Client: The site on this Flavobacteriales phage tail assembly protein is mostly helical, mixing hydrophobic side chains with lysines and glutamates. How can a nanobody cover the nonpolar patches while satisfying the polar groups between them?

The target is: MSYDLQALKAQHGNKLSELKFTTSEDQELTFVLKKPTRSVIEAIALLKSDSSKTSKASKIMLANCVVAGPMEELEDGEVYATVLEVVGKLFTKASFEVKKL

The starting nanobody is: QVQLQESGGGLVQAGGSLRLSCAASGGTISTYTMAWFRQAPGKAREFAAGISSSGGSTDYEDSVKGRFTISRDNAKNTMYLQMNSLKPEDTAVYYCAAIYSSSPNPRIPESFLDYWGKGTQVTVSS

Predicted complex (target, then binder):
Amino acid sequence: MSYDLQALKAQHGNKLSELKFTTSEDQELTFVLKKPTRSVIEAIALLKSDSSKTSKASKIMLANCVVAGPMEELEDGEVYATVLEVVGKLFTKASFEVKKL
Amino acid sequence: QVQLQESGGGLVQAGGSLRLSCAASGGTISTYTMAWFRQAPGKAREFAAGISSSGGSTDYEDSVKGRFTISRDNAKNTMYLQMNSLKPEDTAVYYCAAIYSSSPNPRIPESFLDYWGKGTQVTVSS
């Protein structure tokens, strides 16, 4: 799979991540990912208050964070779960320290 | 919740044109990636065209490329499908669909689309 990195950076900035993995059926897939925007996080947070909408929240996350790659492959459960796990791990960590003054 | 309603379907002779509209209510489409899907008699529903939330990126199923044009007018909260040079094979129910996404990727898997219209019939006679 190929993509135009320069065009993607022009549209989404320089903070892109490449995910490559091989499925259990030996298919190699490549996706380009970005962090969710504040608006996406807010939309997902509203959905997560309703446990029946967890799948909708995950799909919105992926639709916004996957900026390149074979989107049709996300219909496969293994591919979906893999990409979702990486998006969740890659973009949810922040380091912080709280100090009372 | 966004509600979607298609219009503009009908019966047309081969070689003719139709313009489908998808009007949205209950929310703005300006932050939604939108698409047209179609389902021919006896077949699975398939992607026909998609458009990013800004309108800056579009994609088409190969059999309609060059004949169909997807567009949007976010101020009117409406998406369109201009269908030219229609063939009998284009006979189908056409559905508009949407998901909240600002990604430039206009091709979203069918199972990801949250909001769907009820469909409009397009029949192309030979």
């Amino acid at each position: 799979m190929s993509y135009d990195l320069q065009a993607l950076k022009a549209q989404h900035g320089n903070k892109l991540s490449e995910l490559k993995f091989t499925t259990s059926e030996d298919q190699e897939l490549t996706f380009v990912l970005k962090k969710p925007t504040r608006s996406v996080i807010e939309a997902i947070a509203l959905l997560k208050s309703d446990s029946s909408k967890t799948s909708k929240a995950s799909k919105i996350m992926l639709a916004n964070c996957v900026v390149a790659g074979p989107m049709e492959e996300l219909e496969d459960g293994e591919v979906y779960a893999t990409v979702l796990e990486v998006v969740g791990k890659l973009f949810t960590k922040a380091s912080f320290e709280v100090k009372k003054l | 919740q966004v509600q979607l309603q298609e219009s503009g379907g009908g019966l047309v002779q081969a070689g003719g044109s139709l313009r489908l509209s998808c009007a949205a209510s209950g929310g703005t489409i300006s932050t939604y990636t939108m698409a047209w899907f179609r389902q021919a008699p006896g077949k699975a529903r398939e992607f026909a065209a998609g458009i990013s939330s800004s309108g800056g990126s579009t994609d088409y199923e190969d059999s309609v490329k060059g004949r169909f044009t997807i567009s949007r007018d976010n101020a009117k909260n409406t998406m369109y499908l201009q269908m030219n040079s229609l063939k009998p094979e284009d006979t189908a129910v056409y559905y508009c669909a949407a998901i909240y996404s600002s990604s430039p990727n206009p091709r979203i898997p069918e199972s990801f689309l949250d909001y769907w219209g009820k469909g409009t019939q397009v029949t192309v006679s030979s």

Consultant: In the starting model, that job falls to the nanobody's CDR3 loop. The structures here are computed, and each outcome is a prediction about binding, not a measurement. Numbering is sequential along each chain, not by an antibody scheme. Every mutation is in CDR3, and each variant is compared with the parent sequence, the best design up to that point.

Client: What does P104L do?

Consultant: It ranks about the same. The binder's proline rests against target H12, whereas leucine finds no lasting partner. That contact seems to contribute little, and the proline stays.

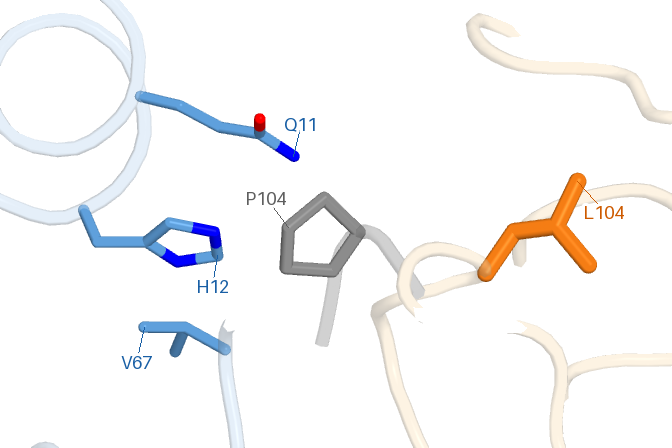
P104L is shown near target Q11, H12 and V67, with the old side chain gray, the new one orange and target residues blue. Here and below, any dashes link polar atoms that lie close in one sampled model; the description keeps to bonds found in a majority of the models.

Client: And I99Y?

Consultant: That is a large predicted loss. Isoleucine lies against target K59 and I60, a good match for the lysine's hydrocarbon stem and a branched nonpolar neighbor. Tyrosine may be too bulky there, but the variant has no reliable pose to confirm it.

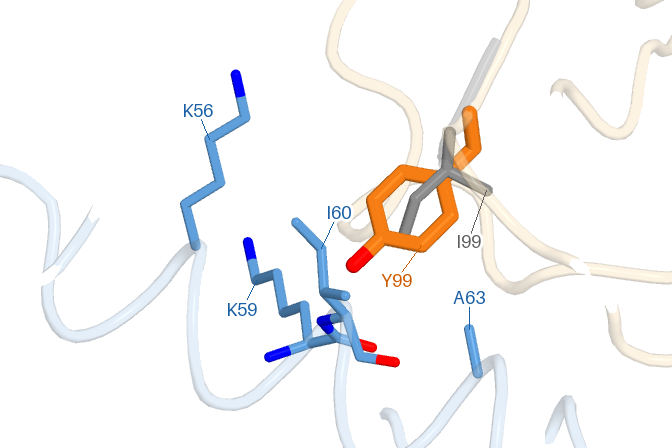
I99Y is shown with target K56, K59, I60 and A63.

Client: What about S111R?

Consultant: It ranks far worse. The serine's backbone hydrogen-bonds to target K59 and E75, and its hydroxyl also bonds to E75. Arginine might seem a natural partner for glutamate, yet the complex can no longer be modelled with confidence. I suspect a long side chain cannot fit where the backbone approaches so closely.

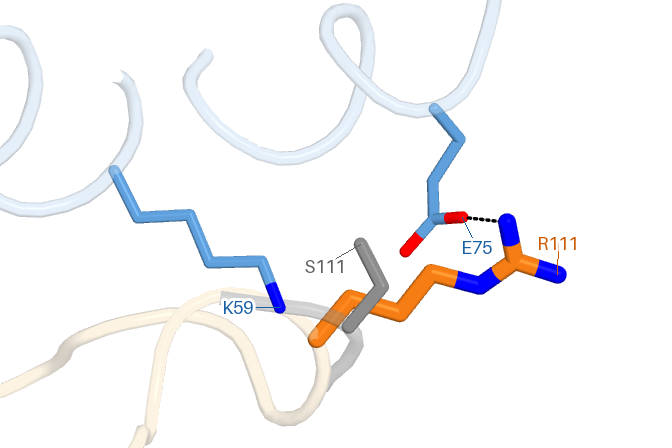
S111R is shown with target K59 and E75.

Client: How does R107N fare?

Consultant: The predicted effect is neutral. Arginine only grazes target M71, and asparagine does likewise, so little changes at the interface. The parent sequence keeps its arginine.

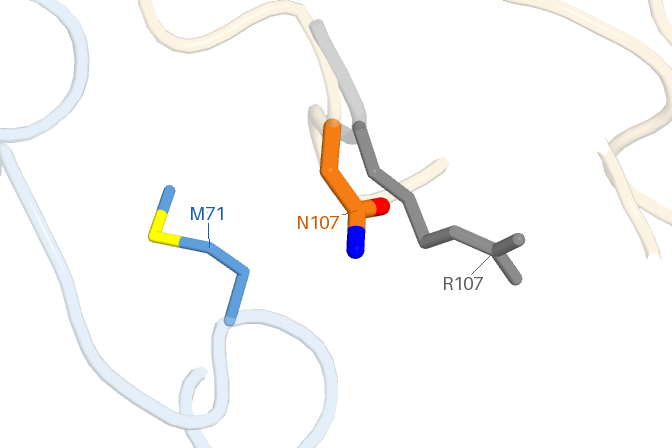
R107N is shown beside target M71.

Client: And if the mutation is P109I?

Consultant: It is predicted to impair binding. Isoleucine keeps proline's contacts with target M71 and E75 and adds L74, but binder E110 and S111 lose their backbone hydrogen bonds to E75. Proline's ring restricts the backbone, so it probably holds this stretch in shape for those bonds.

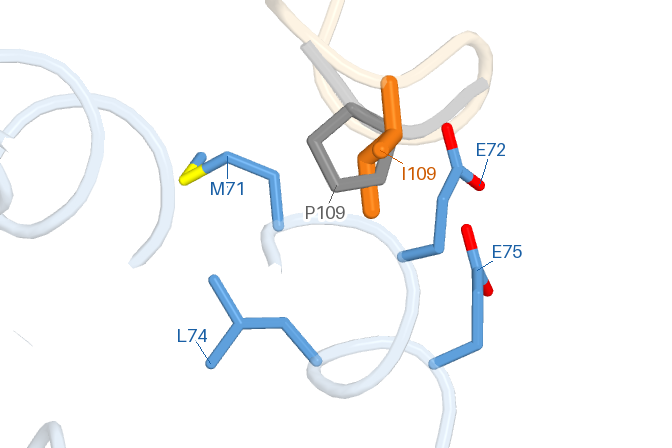
P109I is shown with target M71, E72, L74 and E75.

Client: What happens with F112L?

Consultant: This variant is inferior by the score. Phenylalanine nestles among target K59, L62, L74 and Y80, while leucine reaches only K59 and L62. Elsewhere, binder I99 gains contact with target A63, and binder S103 loses touch with target N64. The likely trouble is that leucine underfills a hydrophobic hollow suited to an aromatic ring.

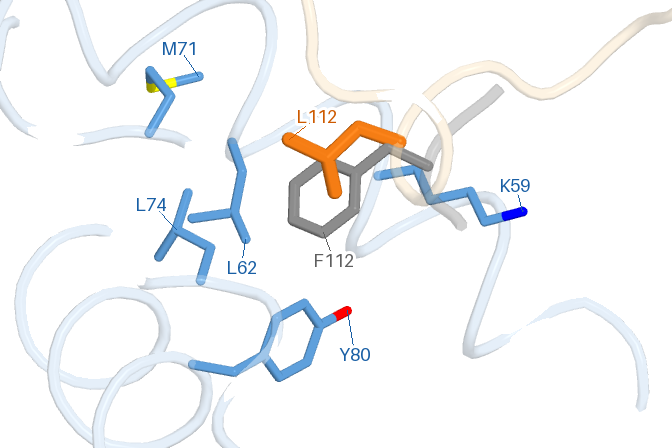
F112L is shown with target K59, L62, M71, L74 and Y80.

Client: How about Y100L?

Consultant: It ranks worse. Tyrosine spans target A43 and I60, with its backbone hydrogen-bonded to N64. Leucine retains that bond and the I60 contact but misses A43, suggesting that the ring's reach matters.

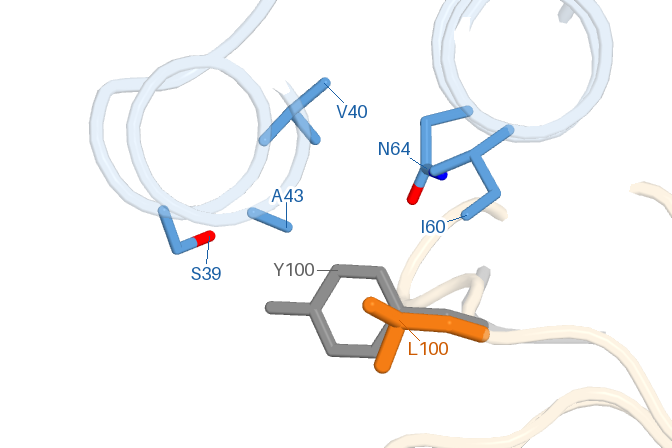
Y100L is shown with target S39, V40, A43, I60 and N64.

Client: What does S102T bring?

Consultant: A predicted gain, and it is carried into the parent sequence. Both residues make the same backbone hydrogen bond to target N64, so the contacts don't explain the difference. Threonine's branching might steady the loop, though that is conjecture.

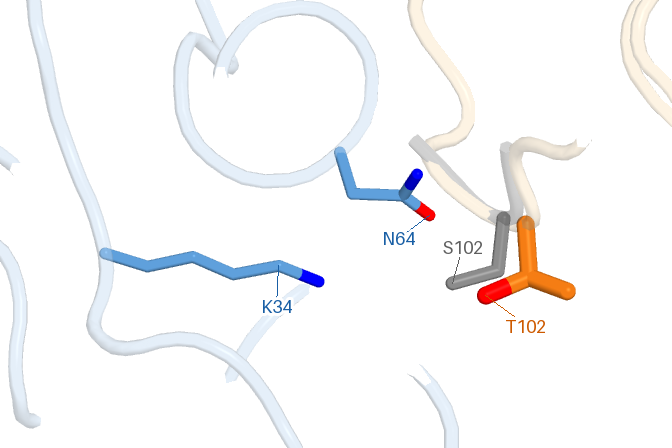
S102T is shown with target K34 and N64.

Client: And S101E, on that background?

Consultant: The predicted effect is strongly negative. Serine sits against target A63 and hydrogen-bonds to its backbone. Glutamate instead bonds to target S39 and touches V40, while binder S103 takes over bonding to the A63 backbone. Binder Y100 loses its backbone bond to target N64, S103 loses its contact there, and I99 parts from target K59. The longer, charged side chain seems to unseat its neighbors.

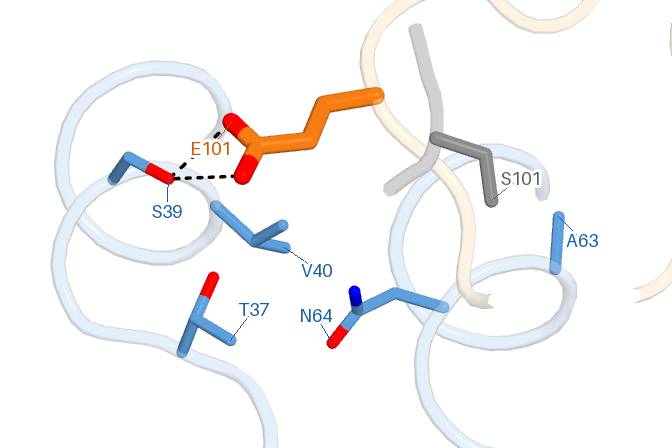
S101E is shown with target T37, S39, V40, A63 and N64.

Client: Where does P104A rank?

Consultant: It ranks better and joins S102T in the parent sequence. Before this mutation the proline touches target Q11 and H12; alanine touches only H12, so added contact is not the explanation. Since leucine brings no predicted benefit here, simply removing proline may not be enough. A small side chain that stays beside H12 may be what suits the position.

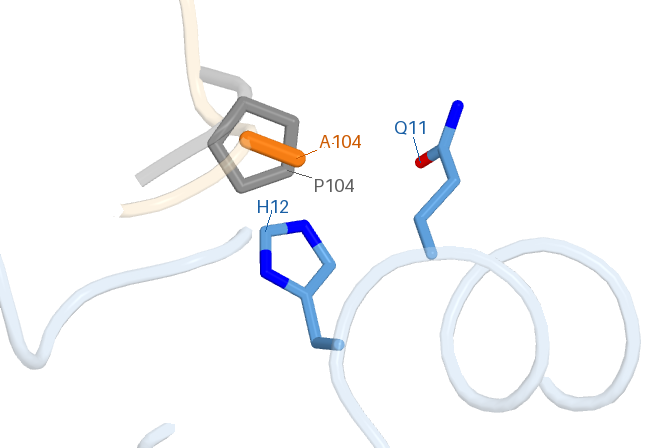
P104A is shown with target Q11 and H12.

Client: What is the result for S103Y?

Consultant: It is far inferior by the score. Serine lies against target N64, whereas tyrosine reaches to H12, K34 and V67. Binder S101 loses its close fit with target A63. Binder N105 gives up a hydrogen bond to the target's V66 backbone and a contact with V67, touching M71 instead. The ring apparently finds new surface at the expense of the loop around it.

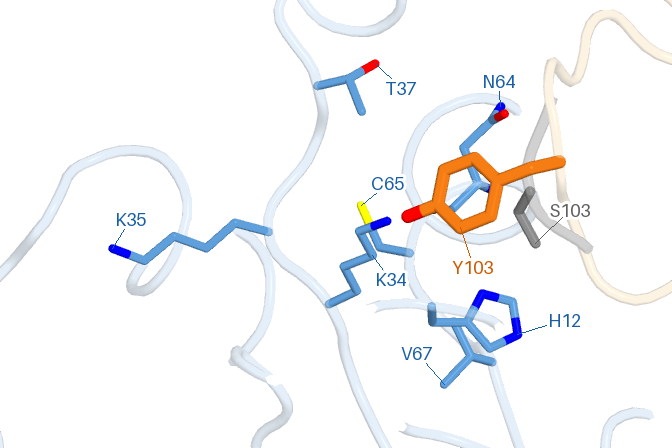
S103Y is shown with target H12, K34, K35, T37, N64, C65 and V67.

Client: What about S111N?

Consultant: It is predicted to impair binding severely. Asparagine keeps the backbone bond to target K59 and a side-chain bond to E75, but loses the backbone bond to E75. Binder N105, R107 and P109 also come away from target V67, M71 and L74, respectively, although F112 gains M71. Taken with the arginine variant, this suggests that being polar is not enough and serine's small size matters.

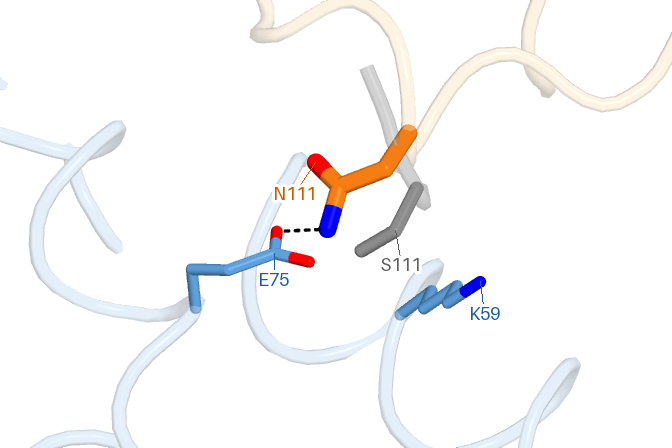
S111N is shown with target K59 and E75.

Client: And P109H?

Consultant: It ranks far worse. In the current parent sequence, proline tucks against target M71, L74 and E75. With histidine the pose is too uncertain to interpret. As with isoleucine, losing proline's compact, constrained shape is a plausible cause.

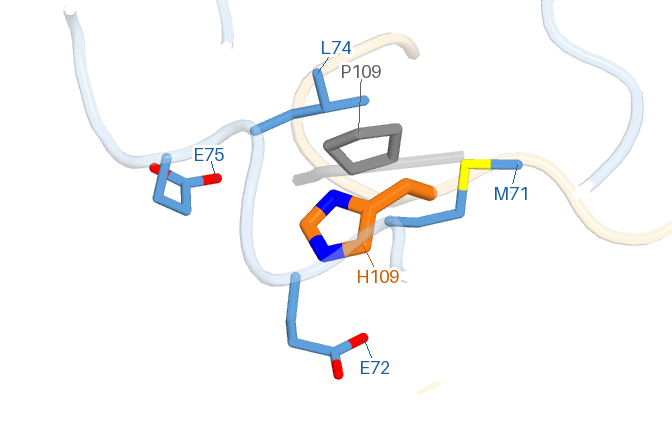
P109H is shown with target M71, E72, L74 and E75.

Client: How does Y100M compare?

Consultant: It gives a large predicted loss. Methionine keeps the backbone bond to target N64 and touches A43, but leaves I60. Leucine and methionine thus each miss a different part of the patch, which suggests that tyrosine's broad ring is useful for covering it all.

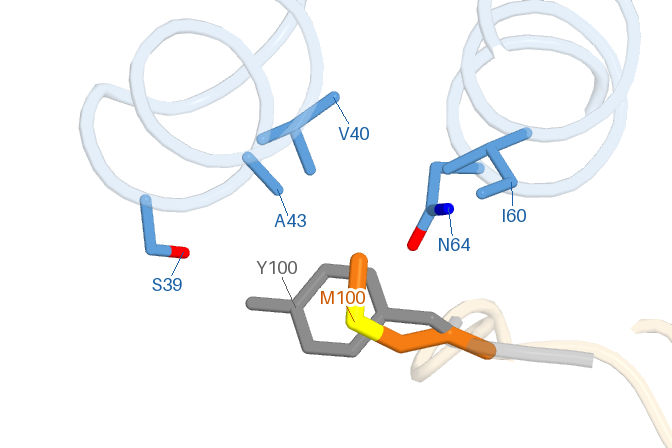
Y100M is shown with target S39, V40, A43, I60 and N64.

Client: What does R107H change?

Consultant: The ranking is essentially unchanged, so arginine stays. By now it leans on target M71 and forms a salt bridge with E72. Histidine touches both and hydrogen-bonds to E72, while binder P109 loses target L74. The hydrogen bond may compensate, or the salt bridge may be worth little, as is common on exposed surfaces.

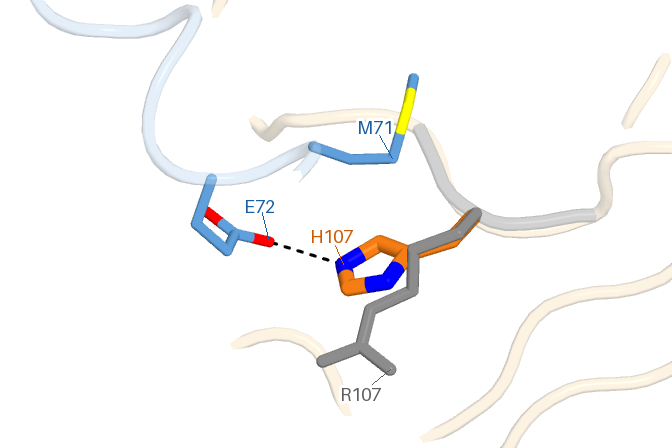
R107H is shown with target M71 and E72.

Client: And E110K?

Consultant: It is about level by the score and is not kept. Either residue hydrogen-bonds to target E75 through its backbone, which probably explains why reversing the side chain's charge matters so little.

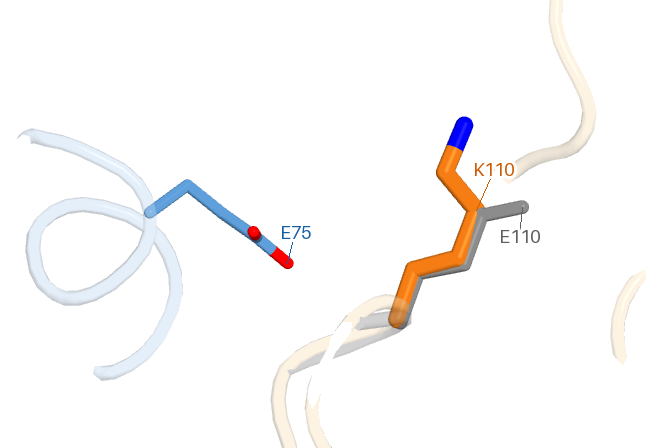
E110K is shown beside target E75.

Client: Which design ranks highest overall?

Consultant: The one carrying S102T and P104A. It ranks far better than the start, and its interface is predicted with confidence.

Its sequence is: QVQLQESGGGLVQAGGSLRLSCAASGGTISTYTMAWFRQAPGKAREFAAGISSSGGSTDYEDSVKGRFTISRDNAKNTMYLQMNSLKPEDTAVYYCAAIYSTSANPRIPESFLDYWGKGTQVTVSS

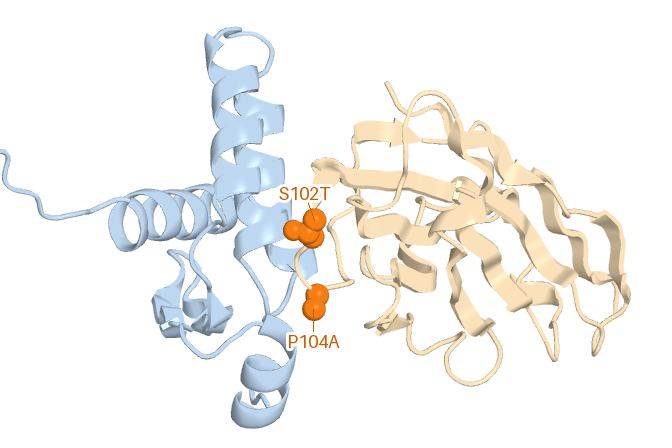
The final complex is shown with the target pale blue, the binder pale orange and the changed side chains, T102 and A104, as orange spheres.

Client: So what does this target want from a binder?

Consultant: The predictions favor nonpolar side chains of the right shape, held alongside a network of hydrogen bonds. On the binder, that means isoleucine at 99 against target K59, I60 and A63, tyrosine at 100 across A43 and I60, and phenylalanine at 112 among K59, L62, L74 and Y80.

They favor small residues along binder positions 101 to 104: serine at 101 and 103 by target A63 and N64, threonine at 102 with its backbone bonded to N64, and alanine at 104 beside H12. Proline at 109 and serine at 111 appear to preserve the backbone bonds to target E75. Positions 107 and 110 look more tolerant.

The changes to avoid, on these predictions, are enlarging 99, 101, 103 or 111, replacing the proline at 109, and swapping the aromatic rings at 100 or 112 for aliphatic chains. A new contact seems a poor trade when it costs the loop its existing hydrogen bonds.